# Designing a minibinder against an EthD domain protein from Shimazuella alba

A phenylalanine on a helix of the EthD domain-containing protein from Shimazuella alba offers a broad aromatic surface to an 82-residue minibinder. Every structure and outcome described here comes from computation, and none has been measured in an experiment.

Target sequence: MIKSVIIYKNVENSDAFKQFYLHEILPRVKNITGIIGINITNILQQIREDVIPSIRGVQFIIELYFESEQTMNEVAHTFECQELMTIMKNEAPGEVTSLLGRQNTYTNSRQKFLYAPRWDNE

Starting binder sequence: SSLSALFLLFALGGEASNEEVVAFVKEQIAEAKELVRENKDEYKERVVKFLERLVKILEGSPKNYEEAIKLLREAIEEVKKM

Backbone model:
Amino acid sequence: MIKSVIIYKNVENSDAFKQFYLHEILPRVKNITGIIGINITNILQQIREDVIPSIRGVQFIIELYFESEQTMNEVAHTFECQELMTIMKNEAPGEVTSLLGRQNTYTNSRQKFLYAPRWDNE
Amino acid sequence: SSLSALFLLFALGGEASNEEVVAFVKEQIAEAKELVRENKDEYKERVVKFLERLVKILEGSPKNYEEAIKLLREAIEEVKKM
């Protein structure tokens, strides 16, 4: 799974950003075929002894999900996606940057047996 | 070197060459005009705003993209007349 990671820092008005997300970002994402998911993370706490100054002040992380790199490239060339990207870069409060990533998910499931996991876990 | 549309929009802050940005802008203008021709009521205002956002993004860059900005401003006036 491929994701675009959009990072916002030094957002002066956190509540205005949340309204921007709900009003301008989320409805547009729902109408873009090929974006299979969206996440937003609100950073609750800064690490005081952070040795990586460039992440200081990060407040929101938006993640857009795509099935494959090919799908992402196809969606990225659509007007609707480019319109959204210009809105996210130009109209959001704060500083913005973006990363592209491949996601590999590991799930630790305890469900291996139908009857009693304790008996098999030994 | 060709950048994906997502990378180019976020790289316009100075990582893209003038030639790459000009090529990108020409492509966006051509596609945008085609959308307006196909459905003016749906796209004309949206396209004008989109092109204006691109101008603002390039104007905010520490790098000089004057050629691309000129193309965008000319396209905005052309679309307004469509």
């Amino acid at each position: 799974m491929i994701k675009s990671v959009i990072i916002y820092k030094n957002v002066e008005n956190s509540d205005a950003f949340k309204q921007f997300y709900l009003h301008e970002i989320l409805p547009r994402v729902k109408n873009i075929t090929g974006i299979i998911g969206i996440n937003i993370t609100n950073i609750l706490q800064q690490i005081r002894e952070d040795v990586i100054p460039s992440i200081r002040g990060v407040q929101f992380i938006i993640e857009l999900y795509f099935e494959s790199e090919q799908t992402m490239n196809e969606v990225a060339h659509t007007f609707e996606c480019q319109e959204l990207m210009t809105i996210m870069k130009n109209e959001a409060p704060g500083e913005v940057t973006s990363l592209l990533g491949r996601q590999n998910t590991y799930t630790n499931s305890r469900q291996k047996f139908l009857y009693a996991p304790r008996w098999d876990n030994e | 070197s060709s950048l994906s549309a997502l990378f180019l929009l976020f790289a316009l802050g100075g990582e893209a060459s003038n030639e790459e940005v000009v090529a990108f802008v020409k492509e966006q203008i051509a596609e945008a005009k085609e959308l307006v021709r196909e459905n003016k009521d749906e796209y004309k205002e949206r396209v004008v705003k989109f092109l204006e956002r691109l101008v603002k993004i390039l104007e905010g860059s520490p790098k000089n993209y004057e050629e691309a900005i000129k193309l965008l401003r000319e396209a905005i006036e052309e679309v307004k007349k469509m």

That phenylalanine is the target's F79. At the outset, binder residues L35, Y43, R46, V47 and F50 surround it. The binder's second helix continues along target E83, T86 and E91, while its N-terminal loop covers target M72, A76 and M85 and reaches a strand at S98 and L100. Each step mutates the binder and is compared with the current lead, initially the starting design.

## Step 1: L6N, F10M, F24I and Y43R

With L6N, F10M, F24I and Y43R, predicted affinity falls sharply. No reliable pose emerges, so only the old contacts can guide an explanation. Binder L6 and F10 both lie against target M85, and Y43 touches target F79 and hydrogen-bonds to E80. Polar replacements at 6 and 43 may suit these greasy surfaces poorly.

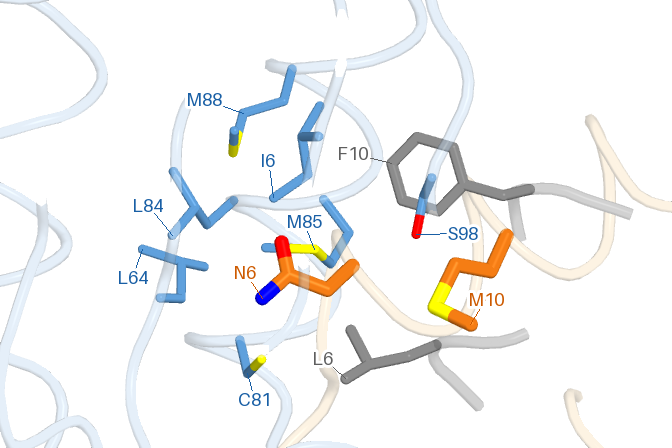
L6N and F10M, laid onto the earlier pose near target I6, M85 and S98, with old side chains gray, new ones orange and target residues blue. Here and below, any dashes link polar atoms that lie close in one sampled model; some don't hold up in repeat predictions, and the text doesn't count them.

## Step 2: R46Y and L54F

The pair R46Y and L54F, both in the second helix, is computed to be strongly unfavorable, and the binder cannot be placed with confidence. Tyrosine cannot reproduce the salt bridge from R46 to target E83, and phenylalanine may be too bulky where L54 meets target T86.

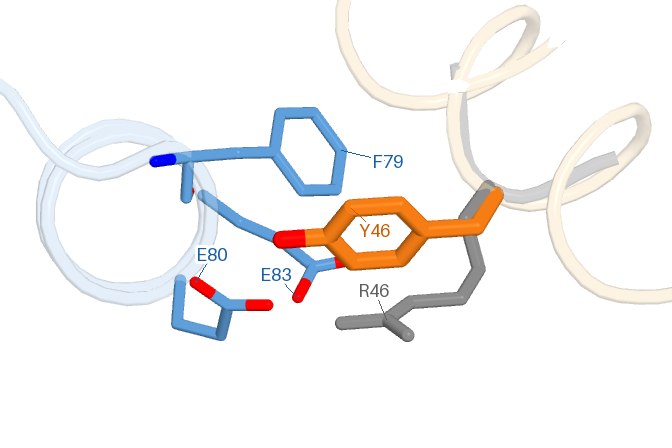
R46Y, laid onto the earlier pose beside target F79, E80 and E83.

## Step 3: A5P and E31Q

With A5P and E31Q, the modelled interface improves. Proline keeps the loop's contact with target A76 and adds H77. In the first helix, E31 only grazes target H77, whereas Q31 hydrogen-bonds to its backbone and rests against F79. An amide can donate a hydrogen bond where a carboxylate cannot, and proline may stiffen the loop, though their contributions cannot be separated. This design becomes the current lead.

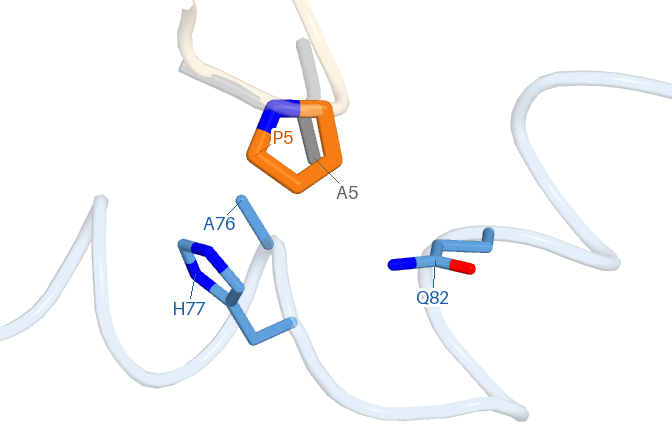
A5P beside target A76, H77 and Q82.

## Step 4: Q28Y and R53V

Introducing Q28Y and R53V makes the design far less likely to bind, by the model, and leaves its pose uncertain. In the lead, binder Q28 hydrogen-bonds to target Q82, while R53 lies across target T86 and I87 and forms a salt bridge with E91. Valine has neither that reach nor that charge, a plausible part of the cost.

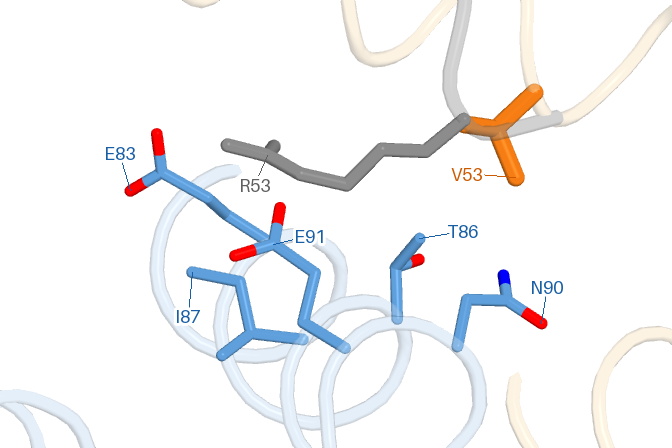
R53V with target E83, T86, I87, N90 and E91.

## Step 5: V47D and F50V

Predicted affinity falls steeply with V47D and F50V, and no dependable pose results. Both original residues touch target F79, and F50 also spans Q82, E83 and T86. Putting a charge beside the aromatic ring while shrinking its large neighbor probably undermines this hydrophobic cluster.

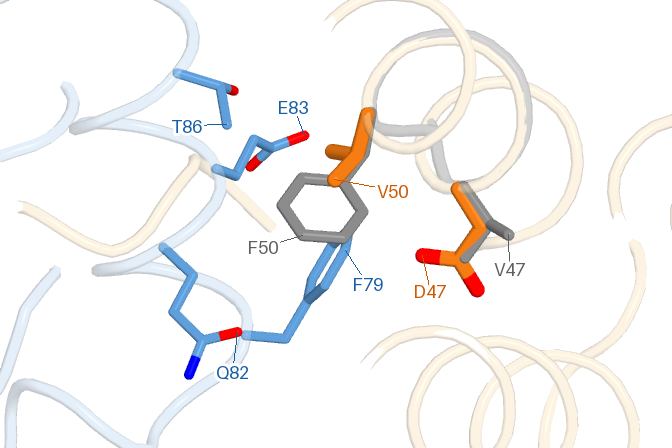
F50V and V47D, laid onto the earlier pose near target F79, Q82, E83 and T86.

## Step 6: L9F, Q28H, L35Q and V47A

The variant carrying L9F, Q28H, L35Q and V47A is predicted to bind much more weakly. Binder F9 adds target Q82 to its contacts with M85 and T86, but H28 touches Q82 without the former hydrogen bond. Against target F79, Q35 is more polar than leucine and A47 hardly reaches. Poorer cover for the ring may outweigh the added loop contact.

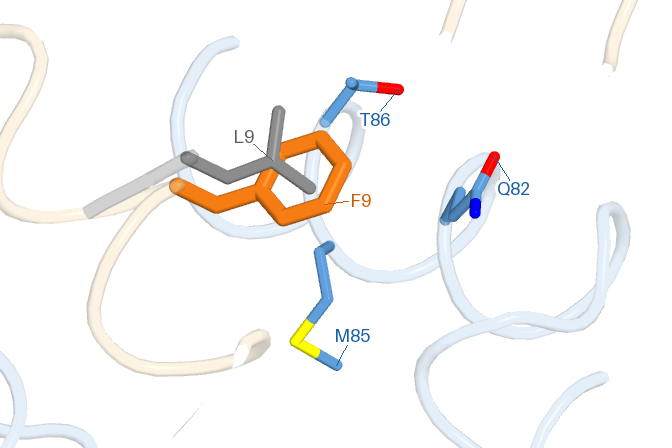
L9F beside target Q82, M85 and T86.

## Step 7: S2N, S4H, F7L and N64D

Predicted affinity rises with S2N, S4H, F7L and N64D. Binder S4 only brushes the target, whereas H4 lies against target M72 and L100 and hydrogen-bonds to N73. F7 has no stable contact in the lead, but L7 settles along target S98, L99 and L100.

Nearby, binder L6 gains target L100, F10 gains T97, and P5 makes a backbone hydrogen bond to Q82, although binder Q28 loses its bond to that residue. Positions 2 and 64 make no lasting contact, so a better-seated loop is the likeliest explanation. All four mutations pass into the current lead.

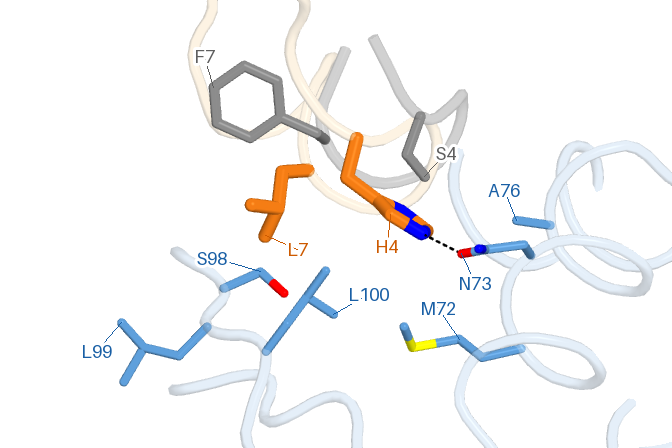
S4H and F7L with target M72, N73, A76, S98, L99 and L100.

## Step 8: L7I, F10I, F24L and R46L

Together, L7I, F10I, F24L and R46L are computed to be highly unfavorable, with no trustworthy pose. Binder L7 and F10 hold the loop against the target strand around S98, where isoleucine's branching may fit badly. The variant also gives up the ring that touches target Q82 and the charge that pairs with E83.

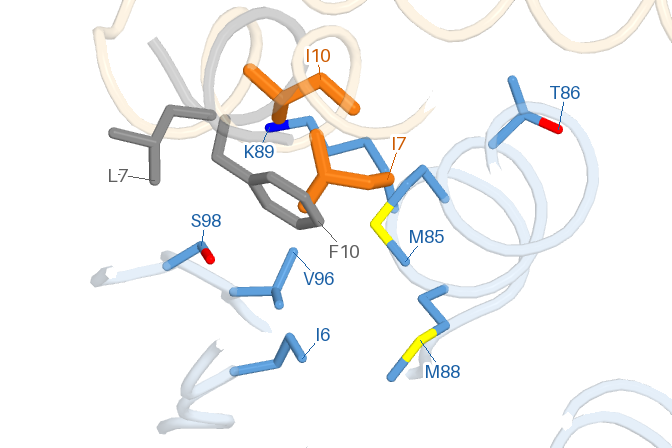
F10I and L7I, laid onto the earlier pose near target M85, K89, V96 and S98.

## Step 9: P5N, Q31R, K56E and I57M

With P5N, Q31R, K56E and I57M, predicted affinity falls. Binder N5 hydrogen-bonds to target H77 in place of proline's backbone bond to Q82. R31 keeps the bond to the H77 backbone but trades the one to F79 for Q82. M57 preserves isoleucine's contacts, while E56 largely lets go of target N90. Binder H4 also loses target M72, N73 and L100, suggesting a loop shift that the new contacts do not repay.

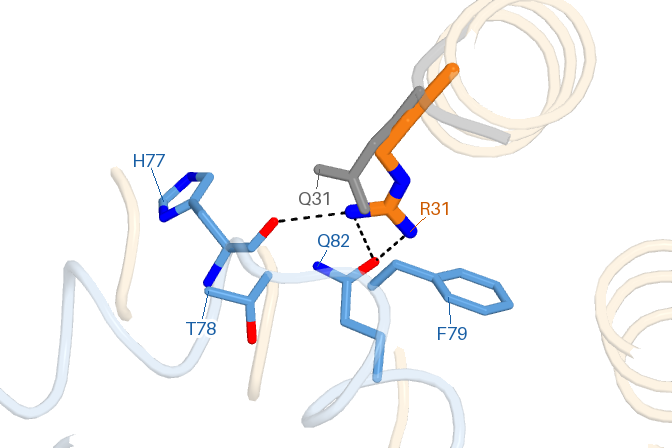
Q31R beside target H77, T78, F79 and Q82.

## Step 10: L6M, L7K, R46E and R53K

The combination of L6M, L7K, R46E and R53K is much less likely to bind, by the model, which finds no convincing pose. E46 would put a negative charge beside target E83, where arginine makes a salt bridge. Lysine keeps the charge at 53, but the loop loses both leucines that touch target L100, so several causes are possible.

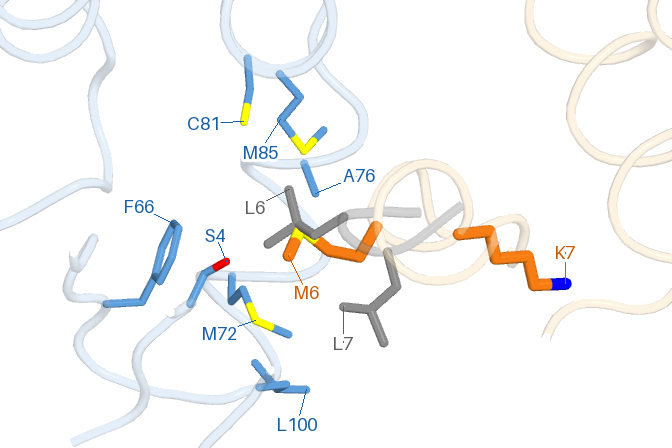
L6M and L7K with target F66, M72, A76, M85 and L100.

## Step 11: F24L, Q31I, L54I and I57Q

The modelled interface deteriorates markedly with F24L, Q31I, L54I and I57Q. Binder L24 loses target Q82, and the side chain of I31 cannot hydrogen-bond to the backbone of target H77 or F79. I54 scarcely meets target T86, and Q57 keeps only K89, losing T86 and N90. Both binder helices appear to loosen their hold.

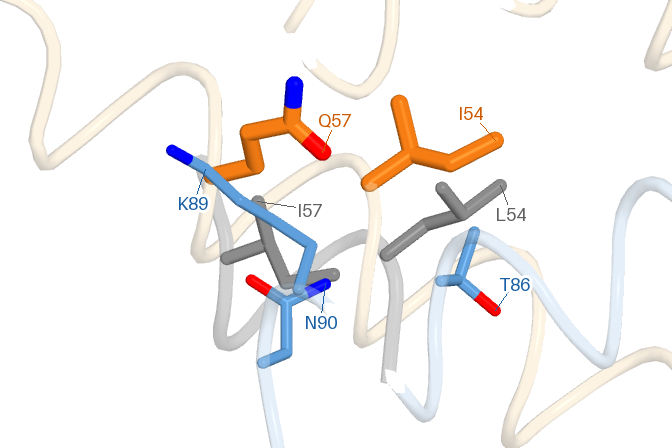
I57Q and L54I beside target T86, K89 and N90.

## Step 12: F10Y and L54I

F10Y and L54I yield a design predicted to bind far more weakly. Binder Y10 keeps most of phenylalanine's contacts but loses target T97, and I54 again makes only glancing contact with T86. Binder P5, F24 and Q28 also lose their contacts with target Q82. Such conservative mutations suggest a tight requirement for shape, although either could be responsible.

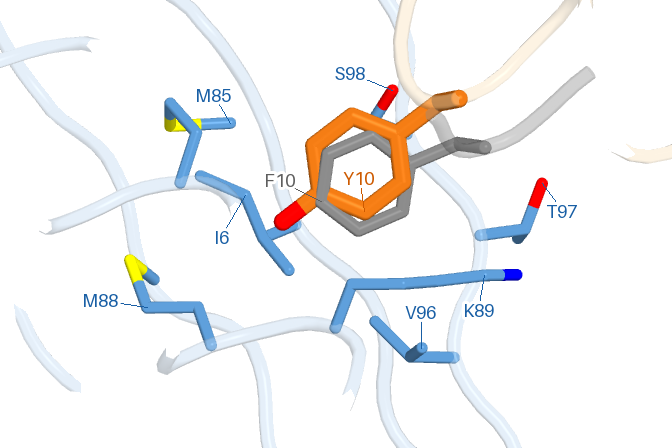
F10Y among target M85, K89, V96, T97 and S98.

## Step 13: F50V and L54H

With F50V and L54H, predicted affinity falls a long way. Binder V50 still touches target F79 and E83 but no longer reaches Q82 or T86. H54 stays against T86 and adds a hydrogen bond to Q82, which apparently cannot make up for the missing ring and the weakened loop contacts at target N73 and L100.

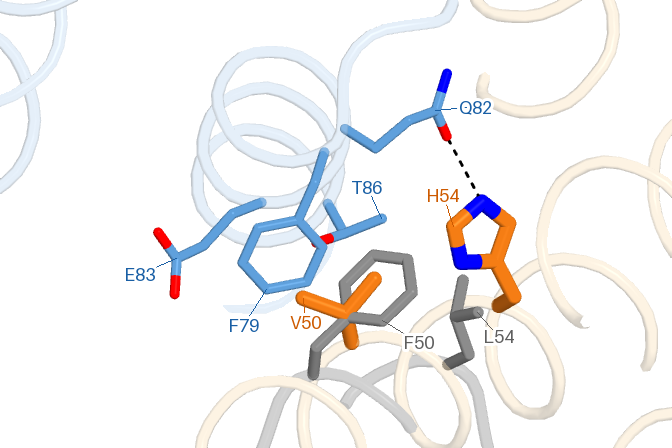
F50V and L54H with target F79, Q82, E83 and T86.

## Step 14: R53M and I57F

Under R53M and I57F, the modelled interface deteriorates severely. Methionine still covers target T86 and I87 and removes a positive charge near target R28, but forfeits the salt bridge to E91. F57 touches the same residues as isoleucine, yet binder F10 loses target M85 and L54 loses T86, perhaps because the larger ring displaces its neighbors.

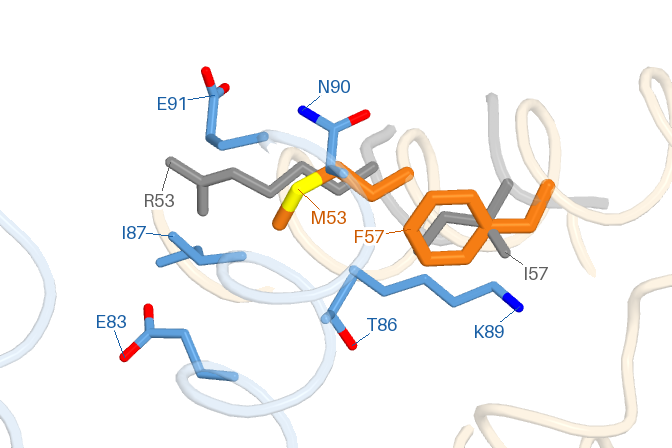
R53M and I57F beside target T86, I87, K89, N90 and E91.

## Step 15: F24M, R53Y, L54E and K56G

The set F24M, R53Y, L54E and K56G is computed to be very unfavorable. Binder Y53 lies along the target helix and hydrogen-bonds to E91, but offers no charge to pair with it. M24 loses target Q82, G56 loses N90, and E54 almost leaves T86. The loss is probably spread over several positions.

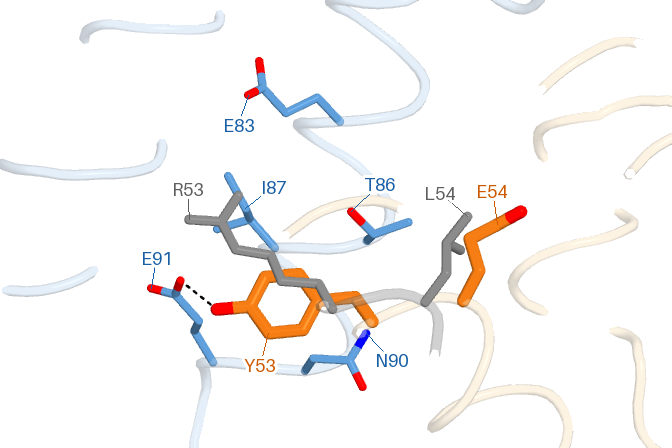
R53Y and L54E with target E83, T86, I87, N90 and E91.

## Step 16: L7K and L35V

Predicted affinity falls substantially with L7K and L35V. Binder V35 still touches target F79, whereas K7 loses leucine's hold on target S98, L99 and L100. Binder H4 also slips from target L100, and L6 from F66. The contacts point toward the charged lysine unseating the loop, though a cost from the smaller valine cannot be excluded.

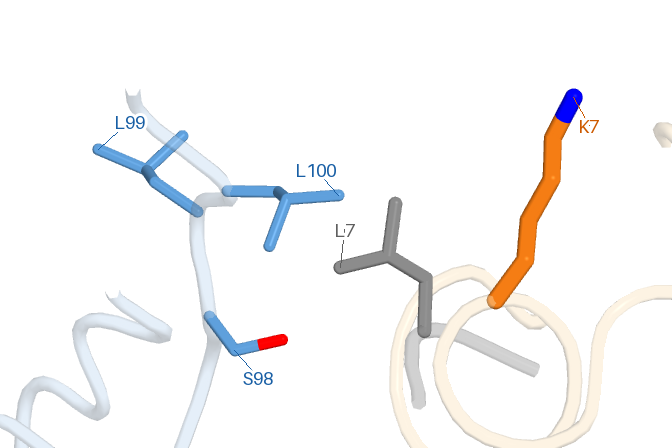
L7K beside target S98, L99 and L100.

## What the target wants from a binder

The best design overall comes from step 7 and carries S2N, S4H, A5P, F7L, E31Q and N64D. It is predicted to bind more tightly than the start, with a confidently modelled interface.

Final binder sequence: SNLHPLLLLFALGGEASNEEVVAFVKEQIAQAKELVRENKDEYKERVVKFLERLVKILEGSPKDYEEAIKLLREAIEEVKKM

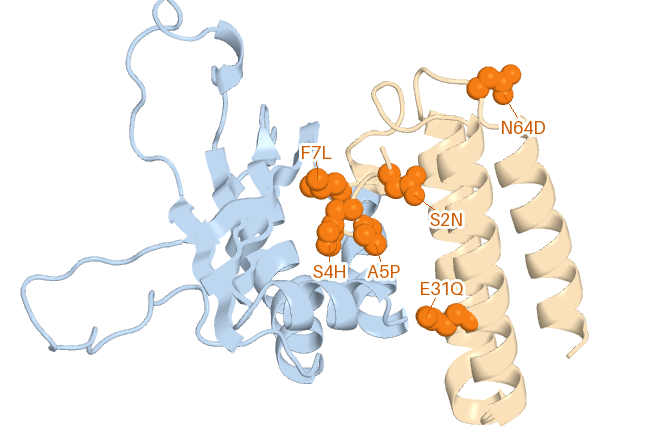
The whole final complex, with the target pale blue, the binder pale orange and side chains that differ from the start as orange spheres.

Because mutations always come in groups, preferences at single positions are inferences. Around target F79, the predictions favor nonpolar cover from binder L35 and V47, aromatic rings at 43 and 50, and a glutamine at 31 that bonds to the target backbone. Along the same target helix, they favor binder F24 against Q82, L54 and I57 against T86, and arginines at 46 and 53 to pair with E83 and E91.

In the binder's loop, they favor H4 beside target N73, proline at 5, and hydrophobic L6, L7 and F10 across the patch running from target M72 and M85 to L100. They weigh against shrinking the side chains around target F79, removing either salt bridge, putting charged or polar residues on the hydrophobic patches, and replacing binder L54, even with isoleucine.